Biochemist: A tryptophan sits in a loop of our target, a DUF6292 domain-containing protein from Actinoplanes. How does the nanobody meet it?

The target sequence is: MPEQERAGPAAHAGYIAAVAAALEASGIPVADWRADGRIPRDGWIPFDLVRQVRLHGWPVWDHDEAGIGWSEENGWHLFTVDDPAGRGIRTVEGLDLAVIAAPAAVARTVAGLAGLPLTGPAAQAALVGRGSEGRVADPFAGHRAEAVDPGFEEALLRYSGSRTKAR

The starting nanobody is: AVQLQASGGGFVQPGGSLRLSCAASGFTFSDAAMGWFRQAPGKEREFVSSIRPGSDKTNYADSVKGRFTISRDNSKNTVYLQMNSLRAEDTATYYCAKIAREPGERFVIYWGQGTQVTVSS

The predicted pose of the binder on its target:
């Protein structure tokens, strides 16, 4: 093909699903996940606040809504929402992760922020991180949705067989 | 340094009431989620109640719902626990707590000194 094309509006769905699965397997219950084909492509993984882990009985996510969001331009962020019917108090915290971070590394970061013991994929990611010299540079830092990058699209498509929502 | 000093504990008969206070310093109180925990001898420390910053939305352990009320006064840097209809099972050391989760920081519970509540005939 003479010009590069984006992998399509749902190309990141497998990646978001893989991250949601890694969170669940690491003891961080999730309520759902979605991948939106808008530009920039984004996704959302709400935590399951009913099944959530508690520390001494205190809910780790003591908010009306909490979860992680992803965009192809800005990577992973933690979101919280309080009083959504009123003033809608929202917080957004960028996570120290590559834009297309390994699902287990995302789970490790979230578990660490929550003060949770590391289990499952999150524990494995912590072991690999300690075996590595410092942080690896993010090859996709500064990615723009309108700039076609075949490496970025290939990285997303590695997860394309993982899972897709029926919708 | 975070400092949390709980007070107001004492000896009370079943069905009685007590009000605990917790004076806080060393952080921006109005921005912090605050809570109460308790620990009976031989048991793990357990959540009692919490109150969020801003909205002041509250949460309670099932065992105390309807009997205990948490509140805060940001002008006095103080959180309160009104305990009504006390039962022998409420006997414990009560601890005031602050949750710390700043951007880029871990979720951490800071504990104050405890105050003893004893419910006995």
């Amino acid at each position: 093909m003479p010009e590069q094309e984006r992998a399509g509006p749902a190309a990141h769905a497998g990646y978001i699903a893989a991250v949601a699965a890694a969170l669940e397997a690491s003891g961080i219950p999730v309520a759902d996940w979605r991948a939106d084909g808008r530009i920039p492509r984004d996704g959302w993984i709400p935590f399951d606040l009913v099944r959530q882990v508690r520390l001494h009985g205190w809910p780790v996510w003591d908010h009306d809504e909490a979860g992680i969001g992803w965009s192809e331009e800005n990577g992973w962020h933690l979101f919280t929402v309080d009083d959504p019917a009123g003033r809608g108090i929202r917080t957004v915290e960028g996570l120290d992760l590559a834009v297309i971070a390994a699902p287990a590394a995302v789970a490790r970061t979230v578990a660490g922020l929550a003060g949770l013991p590391l289990t499952g994929p999150a524990a494995q990611a912590a072991l690999v991180g300690r075996g590595s010299e410092g942080r690896v540079a993010d090859p996709f830092a500064g990615h723009r949705a309108e700039a076609v990058d075949p490496g970025f699209e290939e990285a997303l498509l590695r997860y394309s067989g993982s899972r897709t929502k029926a919708r | 340094a975070v400092q949390l000093q709980a007070s107001g504990g004492g000896f009370v008969q079943p069905g009685g009431s007590l009000r605990l206070s917790c004076a806080a310093s060393g952080f921006t109180f109005s921005d912090a989620a605050m809570g109460w925990f308790r620990q009976a001898p031989g048991k793990e420390r357990e959540f009692v109640s919490s109150i969020r910053p801003g909205s002041d939305k509250t949460n309670y352990a099932d065992s105390v719902k309807g009997r205990f009320t948490i509140s805060r006064d940001n002008s006095k840097n103080t959180v309160y626990l009104q305990m009504n209809s006390l039962r022998a099972e409420d006997t414990a050391t009560y601890y005031c707590a602050k949750i710390a989760r700043e951007p880029g920081e871990r979720f951490v519970i800071y504990w104050g000194q405890g105050t003893q509540v004893t419910v006995s005939s």

Structural biologist: All structures and binding outcomes here are computed rather than measured. Numbering runs sequentially along each chain, with no antibody scheme.

That tryptophan, Trp58, lies against the binder's framework residues Phe37 and Phe47, Ser50 in CDR2 and Ile99 in CDR3. Nearby, the target is acidic. Binder Arg52 forms salt bridges with its Asp62, Asp64 and Asp82, binder Lys57 with its Asp64, and binder Arg101 with its Glu93.

Biochemist: Does binding rise after S50F and R106T in the nanobody?

Structural biologist: No, it is predicted to fall sharply. Binder Ser50 rests against target Trp58, while Arg106 in CDR3 only grazes the target. The mutant has no reliable pose. Phenylalanine may crowd the tryptophan, but neither mutation can be singled out.

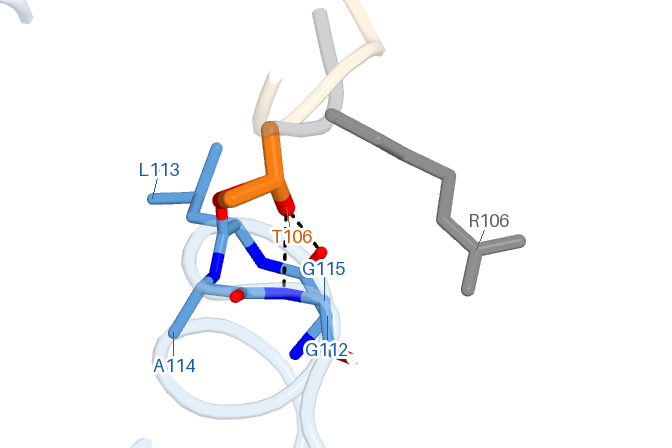
R106T near target Gly112, Leu113, Ala114 and Gly115, with the old side chain gray, the new one orange and target residues blue. Throughout, dashed lines are the polar contacts of just the one model drawn; only those that persist from model to model count as bonds in the text.

Biochemist: How do R52K and I99L alter the starting design's interaction?

Structural biologist: The predicted interaction is diminished. Besides its salt bridges, binder Arg52 hydrogen-bonds to the backbone of target Asp62 and His63, a network lysine may struggle to match. Leucine also reshapes the side chain beside target Trp58. Without a dependable pose, either explanation is conjecture.

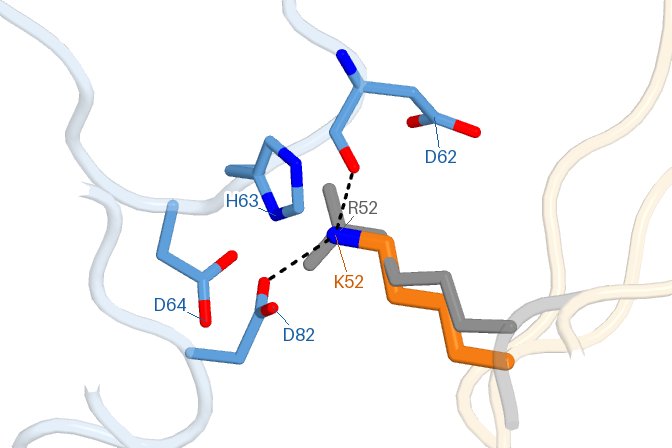
R52K with target Asp62, His63, Asp64 and Asp82.

Biochemist: What do you predict for target engagement with I99Y and F107P?

Structural biologist: Probably much stronger engagement, making this the best design so far. Binder Tyr99 keeps the packing against target Trp58 and adds a hydrogen bond to the Val60 backbone, plausibly because it combines a ring with a polar tip. Pro107, also in CDR3, lacks an amide hydrogen and loses phenylalanine's backbone bond to target Leu113, but adds Gly115 to its contacts with Leu55 and Ala114. Both mutations carry forward, their separate contributions unknown.

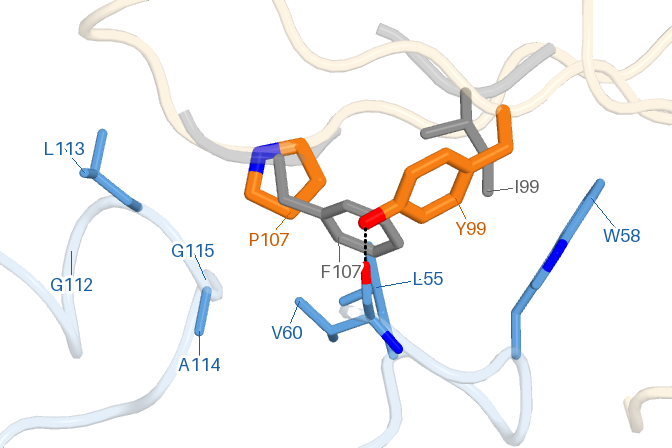
F107P and I99Y with target Leu55, Trp58, Val60 and Gly112 through Gly115.

Biochemist: Before I put Y99R with R106P on the order sheet, does that pair hurt binding?

Structural biologist: No, it is predicted to help. Binder Arg99 still lies against target Trp58, now bonding to the Pro59 backbone, and Pro106 stays as peripheral as the arginine it replaces. Binder Ser50 gains a hydrogen bond to target Asp62 as binder Asn59 loses one. Arginine may suit the aromatic surface, and proline may stiffen CDR3. This becomes the best design so far.

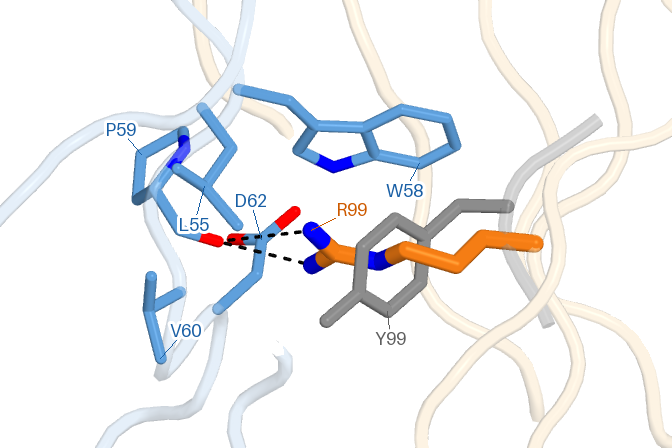
Y99R with target Trp58, Pro59, Val60 and Asp62.

Biochemist: On that background, is R99G with E105R affinity-enhancing, affinity-reducing or neutral?

Structural biologist: Affinity-reducing, by prediction. Binder Gly99 hardly reaches target Trp58 and loses the bond to Pro59, while binder position 105 only brushes target Leu113 with either charge. The missing side chain at 99 is the likelier cause.

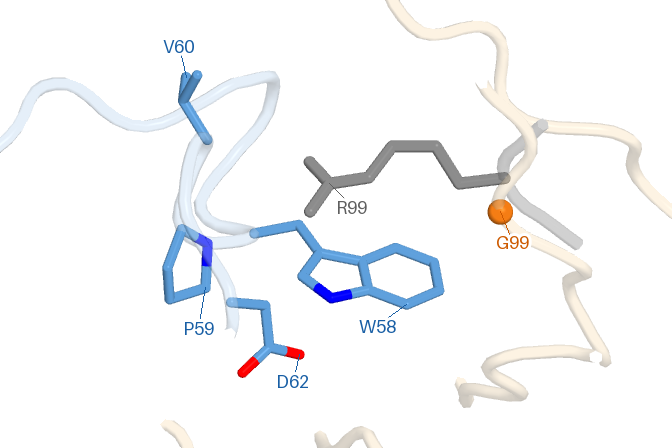
R99G with target Trp58, Pro59, Val60 and Asp62.

Biochemist: Does the mutant with G35W and I109M enhance binding?

Structural biologist: No, modelled binding is about the same. Both binder positions go from marginal contact to packing against target Trp58, and Trp35 in CDR1 hydrogen-bonds to target Asp62. However, the pose shifts, and binder Phe47 and Ser50 leave that tryptophan. Gains and losses seem to cancel, and neither mutation is kept.

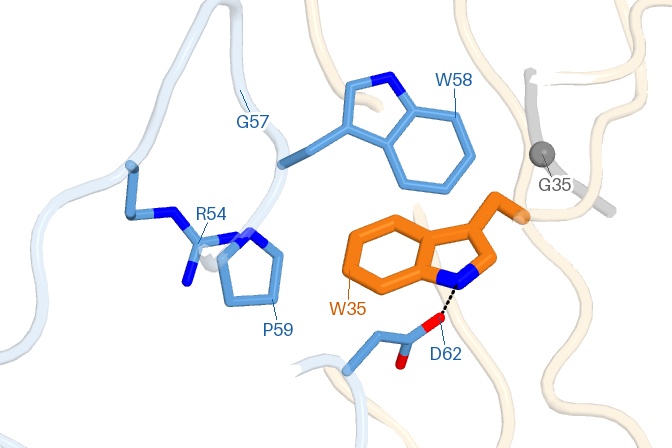
G35W with target Gly57, Trp58, Pro59 and Asp62.

Biochemist: Does binding rise after R52N and P106Y?

Structural biologist: No, predicted binding falls steeply. Binder Asn52 still touches target Asp62 and His63, but arginine's salt bridges and backbone bonds vanish. A short, neutral side chain seems poorly matched to this acidic patch, and binder Tyr106 settling against target Gly112 brings no rescue.

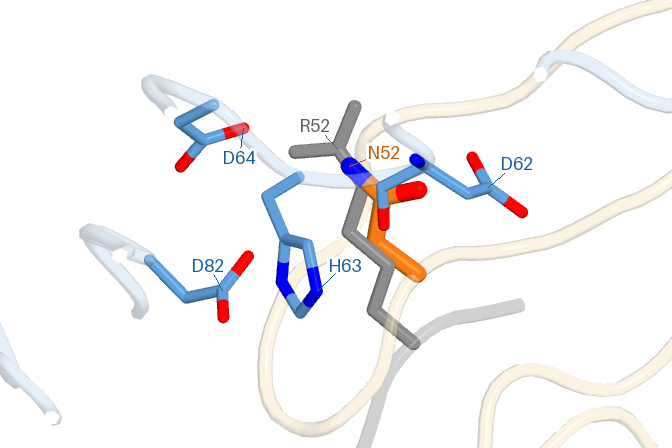
R52N with target Asp62, His63, Asp64 and Asp82.

Biochemist: How do N59G and R99T alter the interaction?

Structural biologist: It is diminished in the prediction. Binder Thr99 keeps contact with target Trp58 but loses the Pro59 backbone bond, probably for lack of reach. In CDR2, glycine removes Asn59's light contact with the target, and binder Arg52 loses its bridge to target Asp82, so either mutation could contribute.

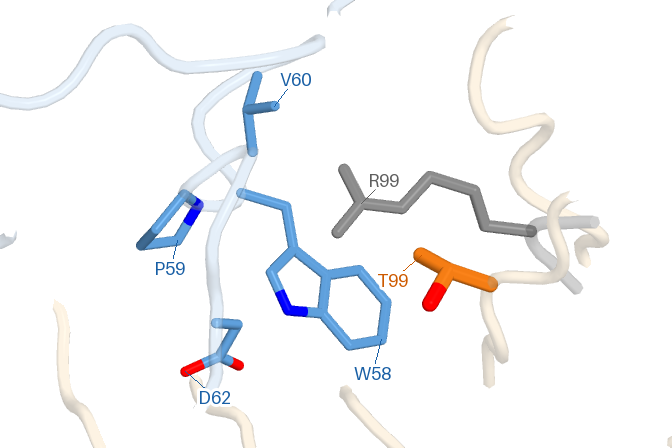
R99T with target Trp58, Pro59, Val60 and Asp62.

Biochemist: What should K57L and P106N do to engagement?

Structural biologist: The prediction is weaker engagement. Binder Leu57 lies against target Asp82 and Asp83 but cannot replace lysine's salt bridge to Asp64, and a hydrocarbon is probably a poor partner for carboxylates. Binder Asn106 makes no lasting contact, the pose moves, and binder Gly104 loses its backbone bond to target Glu93.

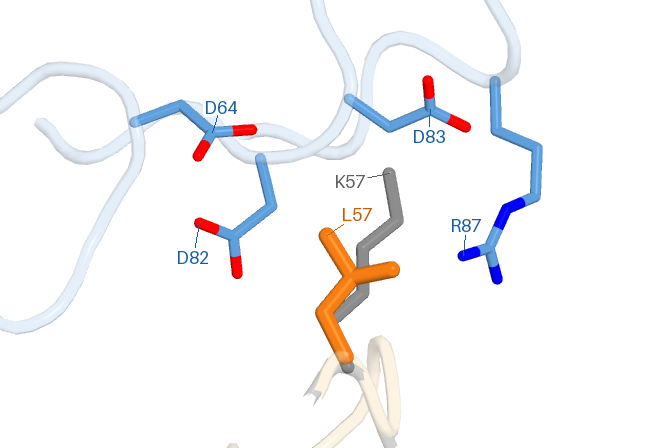
K57L with target Asp64, Asp82, Asp83 and Arg87, the old binder overlaid on the new pose.

Biochemist: Before I order R99I with R101W, does binding suffer?

Structural biologist: Yes, it is expected to suffer badly. The mutations remove the arginines that bond to the target's Pro59 backbone and pair with its Glu93. Neither replacement offers the same chemistry, though the mutant's placement is too uncertain to describe new contacts.

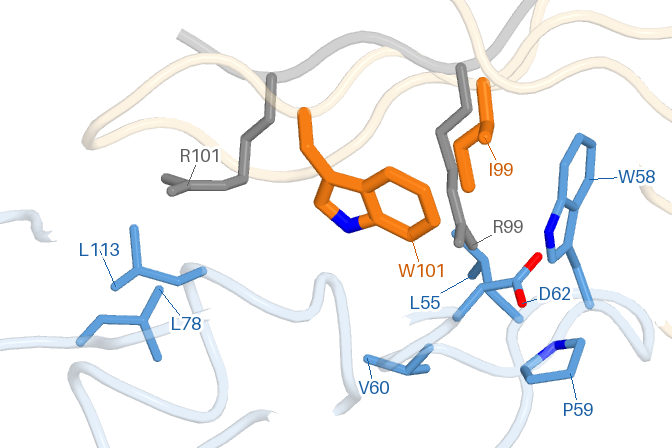
R101W and R99I with target Trp58, Pro59, Leu78 and Leu113.

Biochemist: How would you categorise K57N with P103K?

Structural biologist: Affinity-neutral, as computed. Binder Asn57 trades the salt bridge with target Asp64 for a hydrogen bond, while Lys103 in CDR3 meets target Glu93 more closely than proline does. A polar contact may suffice at 57, or the mutations may offset each other. Neither is kept.

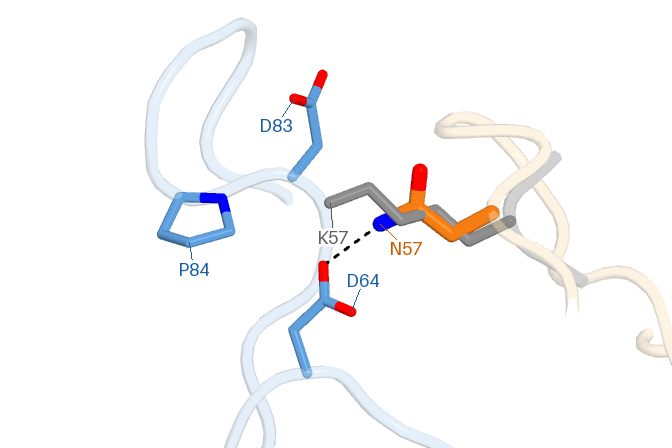
K57N with target Asp64, Asp83 and Pro84.

Biochemist: Do S55T and P103R enhance binding?

Structural biologist: No, predicted binding is essentially unaltered. Binder Thr55 in CDR2 rests on target Ile89, and binder Arg103 on target Glu93, where the old residues only graze. These closer contacts apparently add little, and the best design so far stands.

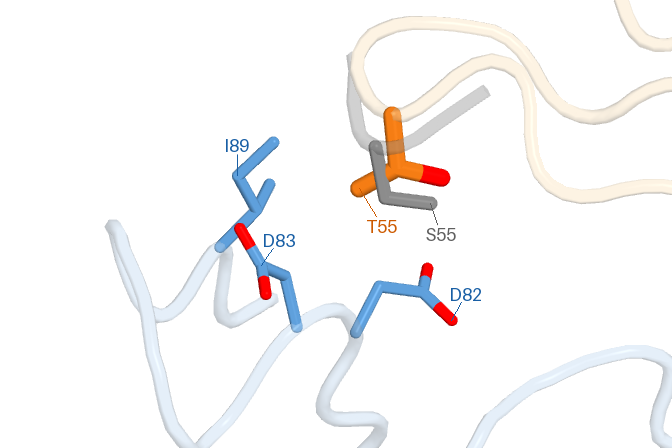
S55T with target Asp82, Asp83 and Ile89.

Biochemist: Does binding rise after R52K and R101E?

Structural biologist: No, it falls a long way in the prediction. Binder Lys52 keeps the bridge to target Asp82 and the Asp62 backbone bond, but loses the bridges to Asp62 and Asp64 and the hold on His63. Binder Glu101 loses contact with target Glu93 and Leu113, plausibly through charge repulsion. Both acidic regions lose partners together.

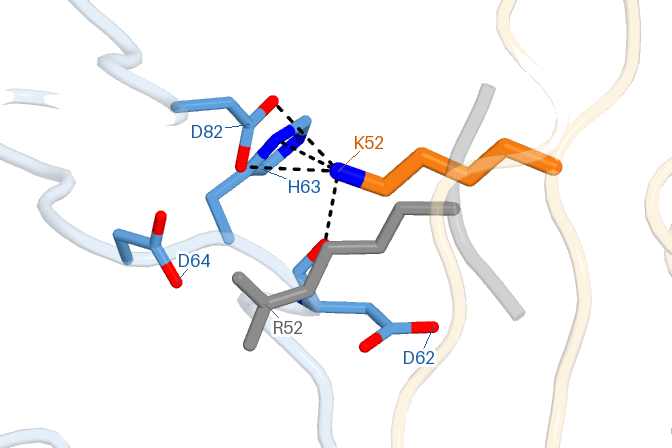
R52K beside target Asp62, His63, Asp64 and Asp82.

Biochemist: How do R101S and P106Y change the interaction?

Structural biologist: The modelled interaction is diminished. Neither new residue keeps a steady contact, so the salt bridge to target Glu93 goes. Binder Gly104 also loses its bond to that glutamate, and binder Pro107 leaves target Ala114 and Gly115, suggesting that this stretch of CDR3 loosens.

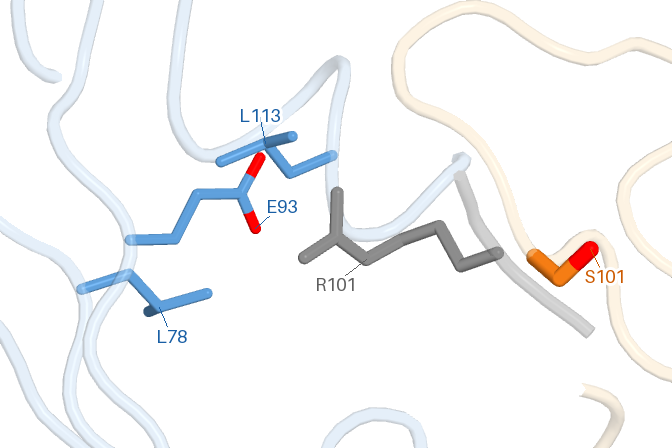
R101S with target Leu78, Glu93 and Leu113.

Biochemist: What is your prediction for S55N with P106N?

Structural biologist: Probably much weaker engagement. Binder Asn55 gains a hydrogen bond to target Asp82, but Asn106 loses proline's faint contacts, and binder Arg101 and Gly104 both release target Glu93. Proline may help by shaping the loop, although no mutant isolates that effect.

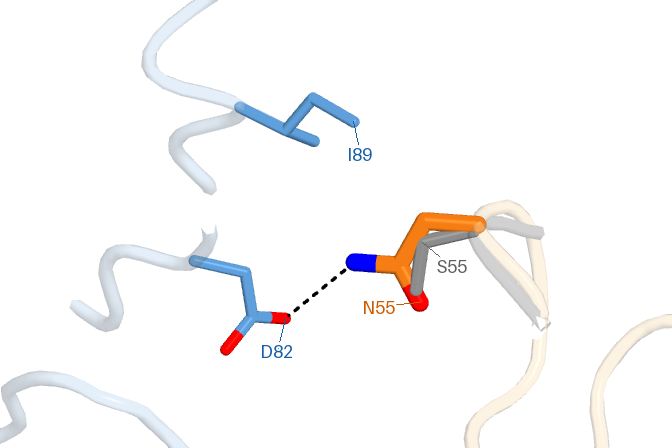
S55N with target Asp82 and Ile89, the old binder overlaid on the new pose.

Biochemist: If I order R52K with A97Y, will binding be hurt?

Structural biologist: Yes, predicted binding suffers greatly. Of arginine's salt bridges, binder Lys52 retains only the one to target Asp64, and the backbone bonds disappear. Binder Tyr97, at the base of CDR3, packs against target Trp58, which alanine scarcely reaches, but binder Phe37 loses target His56. Every mutant replacing Arg52 fares worse, which points to that residue, though each carries another mutation.

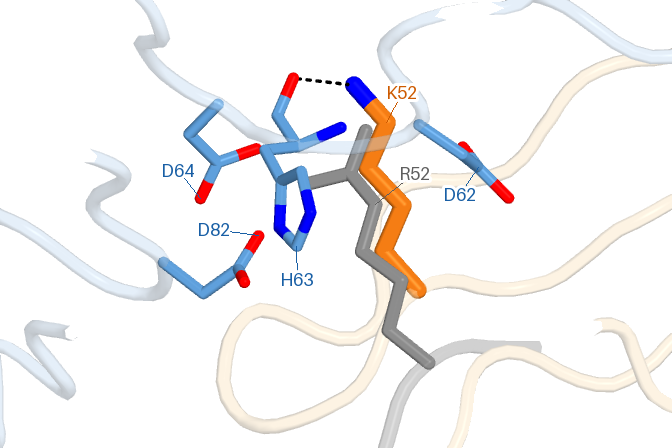
R52K near target Asp62, His63, Asp64 and Asp82.

Biochemist: Which category fits S55T with D56G?

Structural biologist: Affinity-neutral in the prediction, and not carried forward. Binder position 55 only skims the target before and after, and binder position 56 has no stable contact either way. This edge of CDR2 appears to tolerate both mutations.

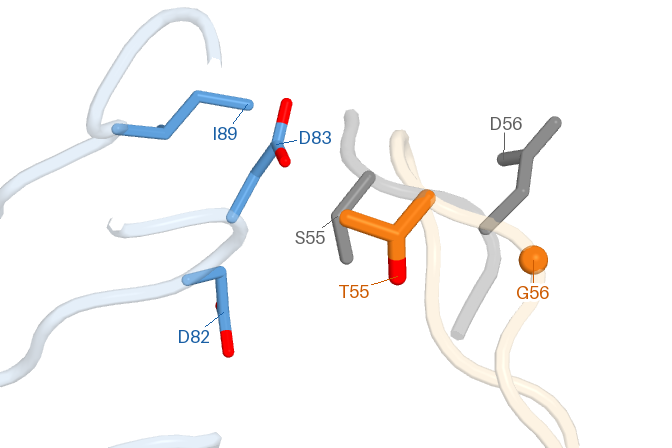
S55T and D56G with target Asp82, Asp83 and Ile89.

Biochemist: Does the mutant with K98Y and R101M enhance binding?

Structural biologist: No, it reduces predicted binding. Binder Tyr98 loses lysine's slight touch on target Trp58, and binder Met101 holds neither target Glu93 nor Leu113. Methionine is long but uncharged, so the lost salt bridge is a likely cause.

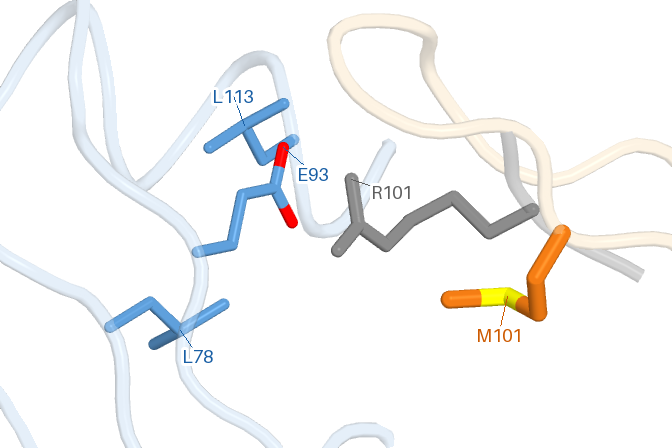
R101M with target Leu78, Glu93 and Leu113.

Biochemist: Which design ranks best overall?

Structural biologist: The one carrying I99R, R106P and F107P relative to the start. It is predicted to bind far better than the starting nanobody, with moderate confidence in the modelled interface.

Its sequence is: AVQLQASGGGFVQPGGSLRLSCAASGFTFSDAAMGWFRQAPGKEREFVSSIRPGSDKTNYADSVKGRFTISRDNSKNTVYLQMNSLRAEDTATYYCAKRAREPGEPPVIYWGQGTQVTVSS

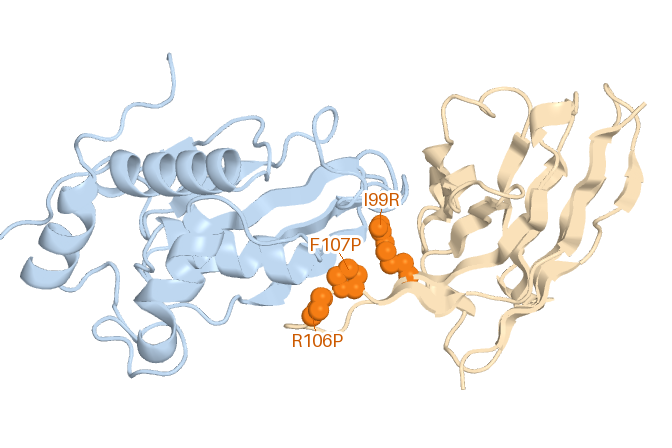
The final complex, with the target pale blue, the binder pale orange and the side chains changed by I99R, R106P and F107P as orange spheres.

Biochemist: So what does this target want from a binder?

Structural biologist: The predictions favor surrounding target Trp58 with binder Phe37, Phe47, a small Ser50 and a long side chain at 99 that also hydrogen-bonds to the neighboring backbone. Tyrosine and arginine both do that, and the best design has arginine.

They also favor positive charge facing the acidic regions: binder Arg52 for target Asp62, Asp64 and Asp82, and binder Arg101 for target Glu93, supported by the backbone of binder Gly104. Lysine or asparagine suits binder position 57. Prolines at 106 and 107 accompany the gains, perhaps by shaping CDR3, although paired mutations leave individual credit uncertain.

The predictions argue against replacing Arg52, even with lysine, removing the positive charge at 101, or putting a short or purely hydrophobic residue at 99. More tentatively, they disfavor bulk at 50, leucine at 57, and asparagine or tyrosine at 106. Extra contacts at binder positions 35, 55 and 103 bring no net predicted gain in these mutants, so preserving the central network comes first.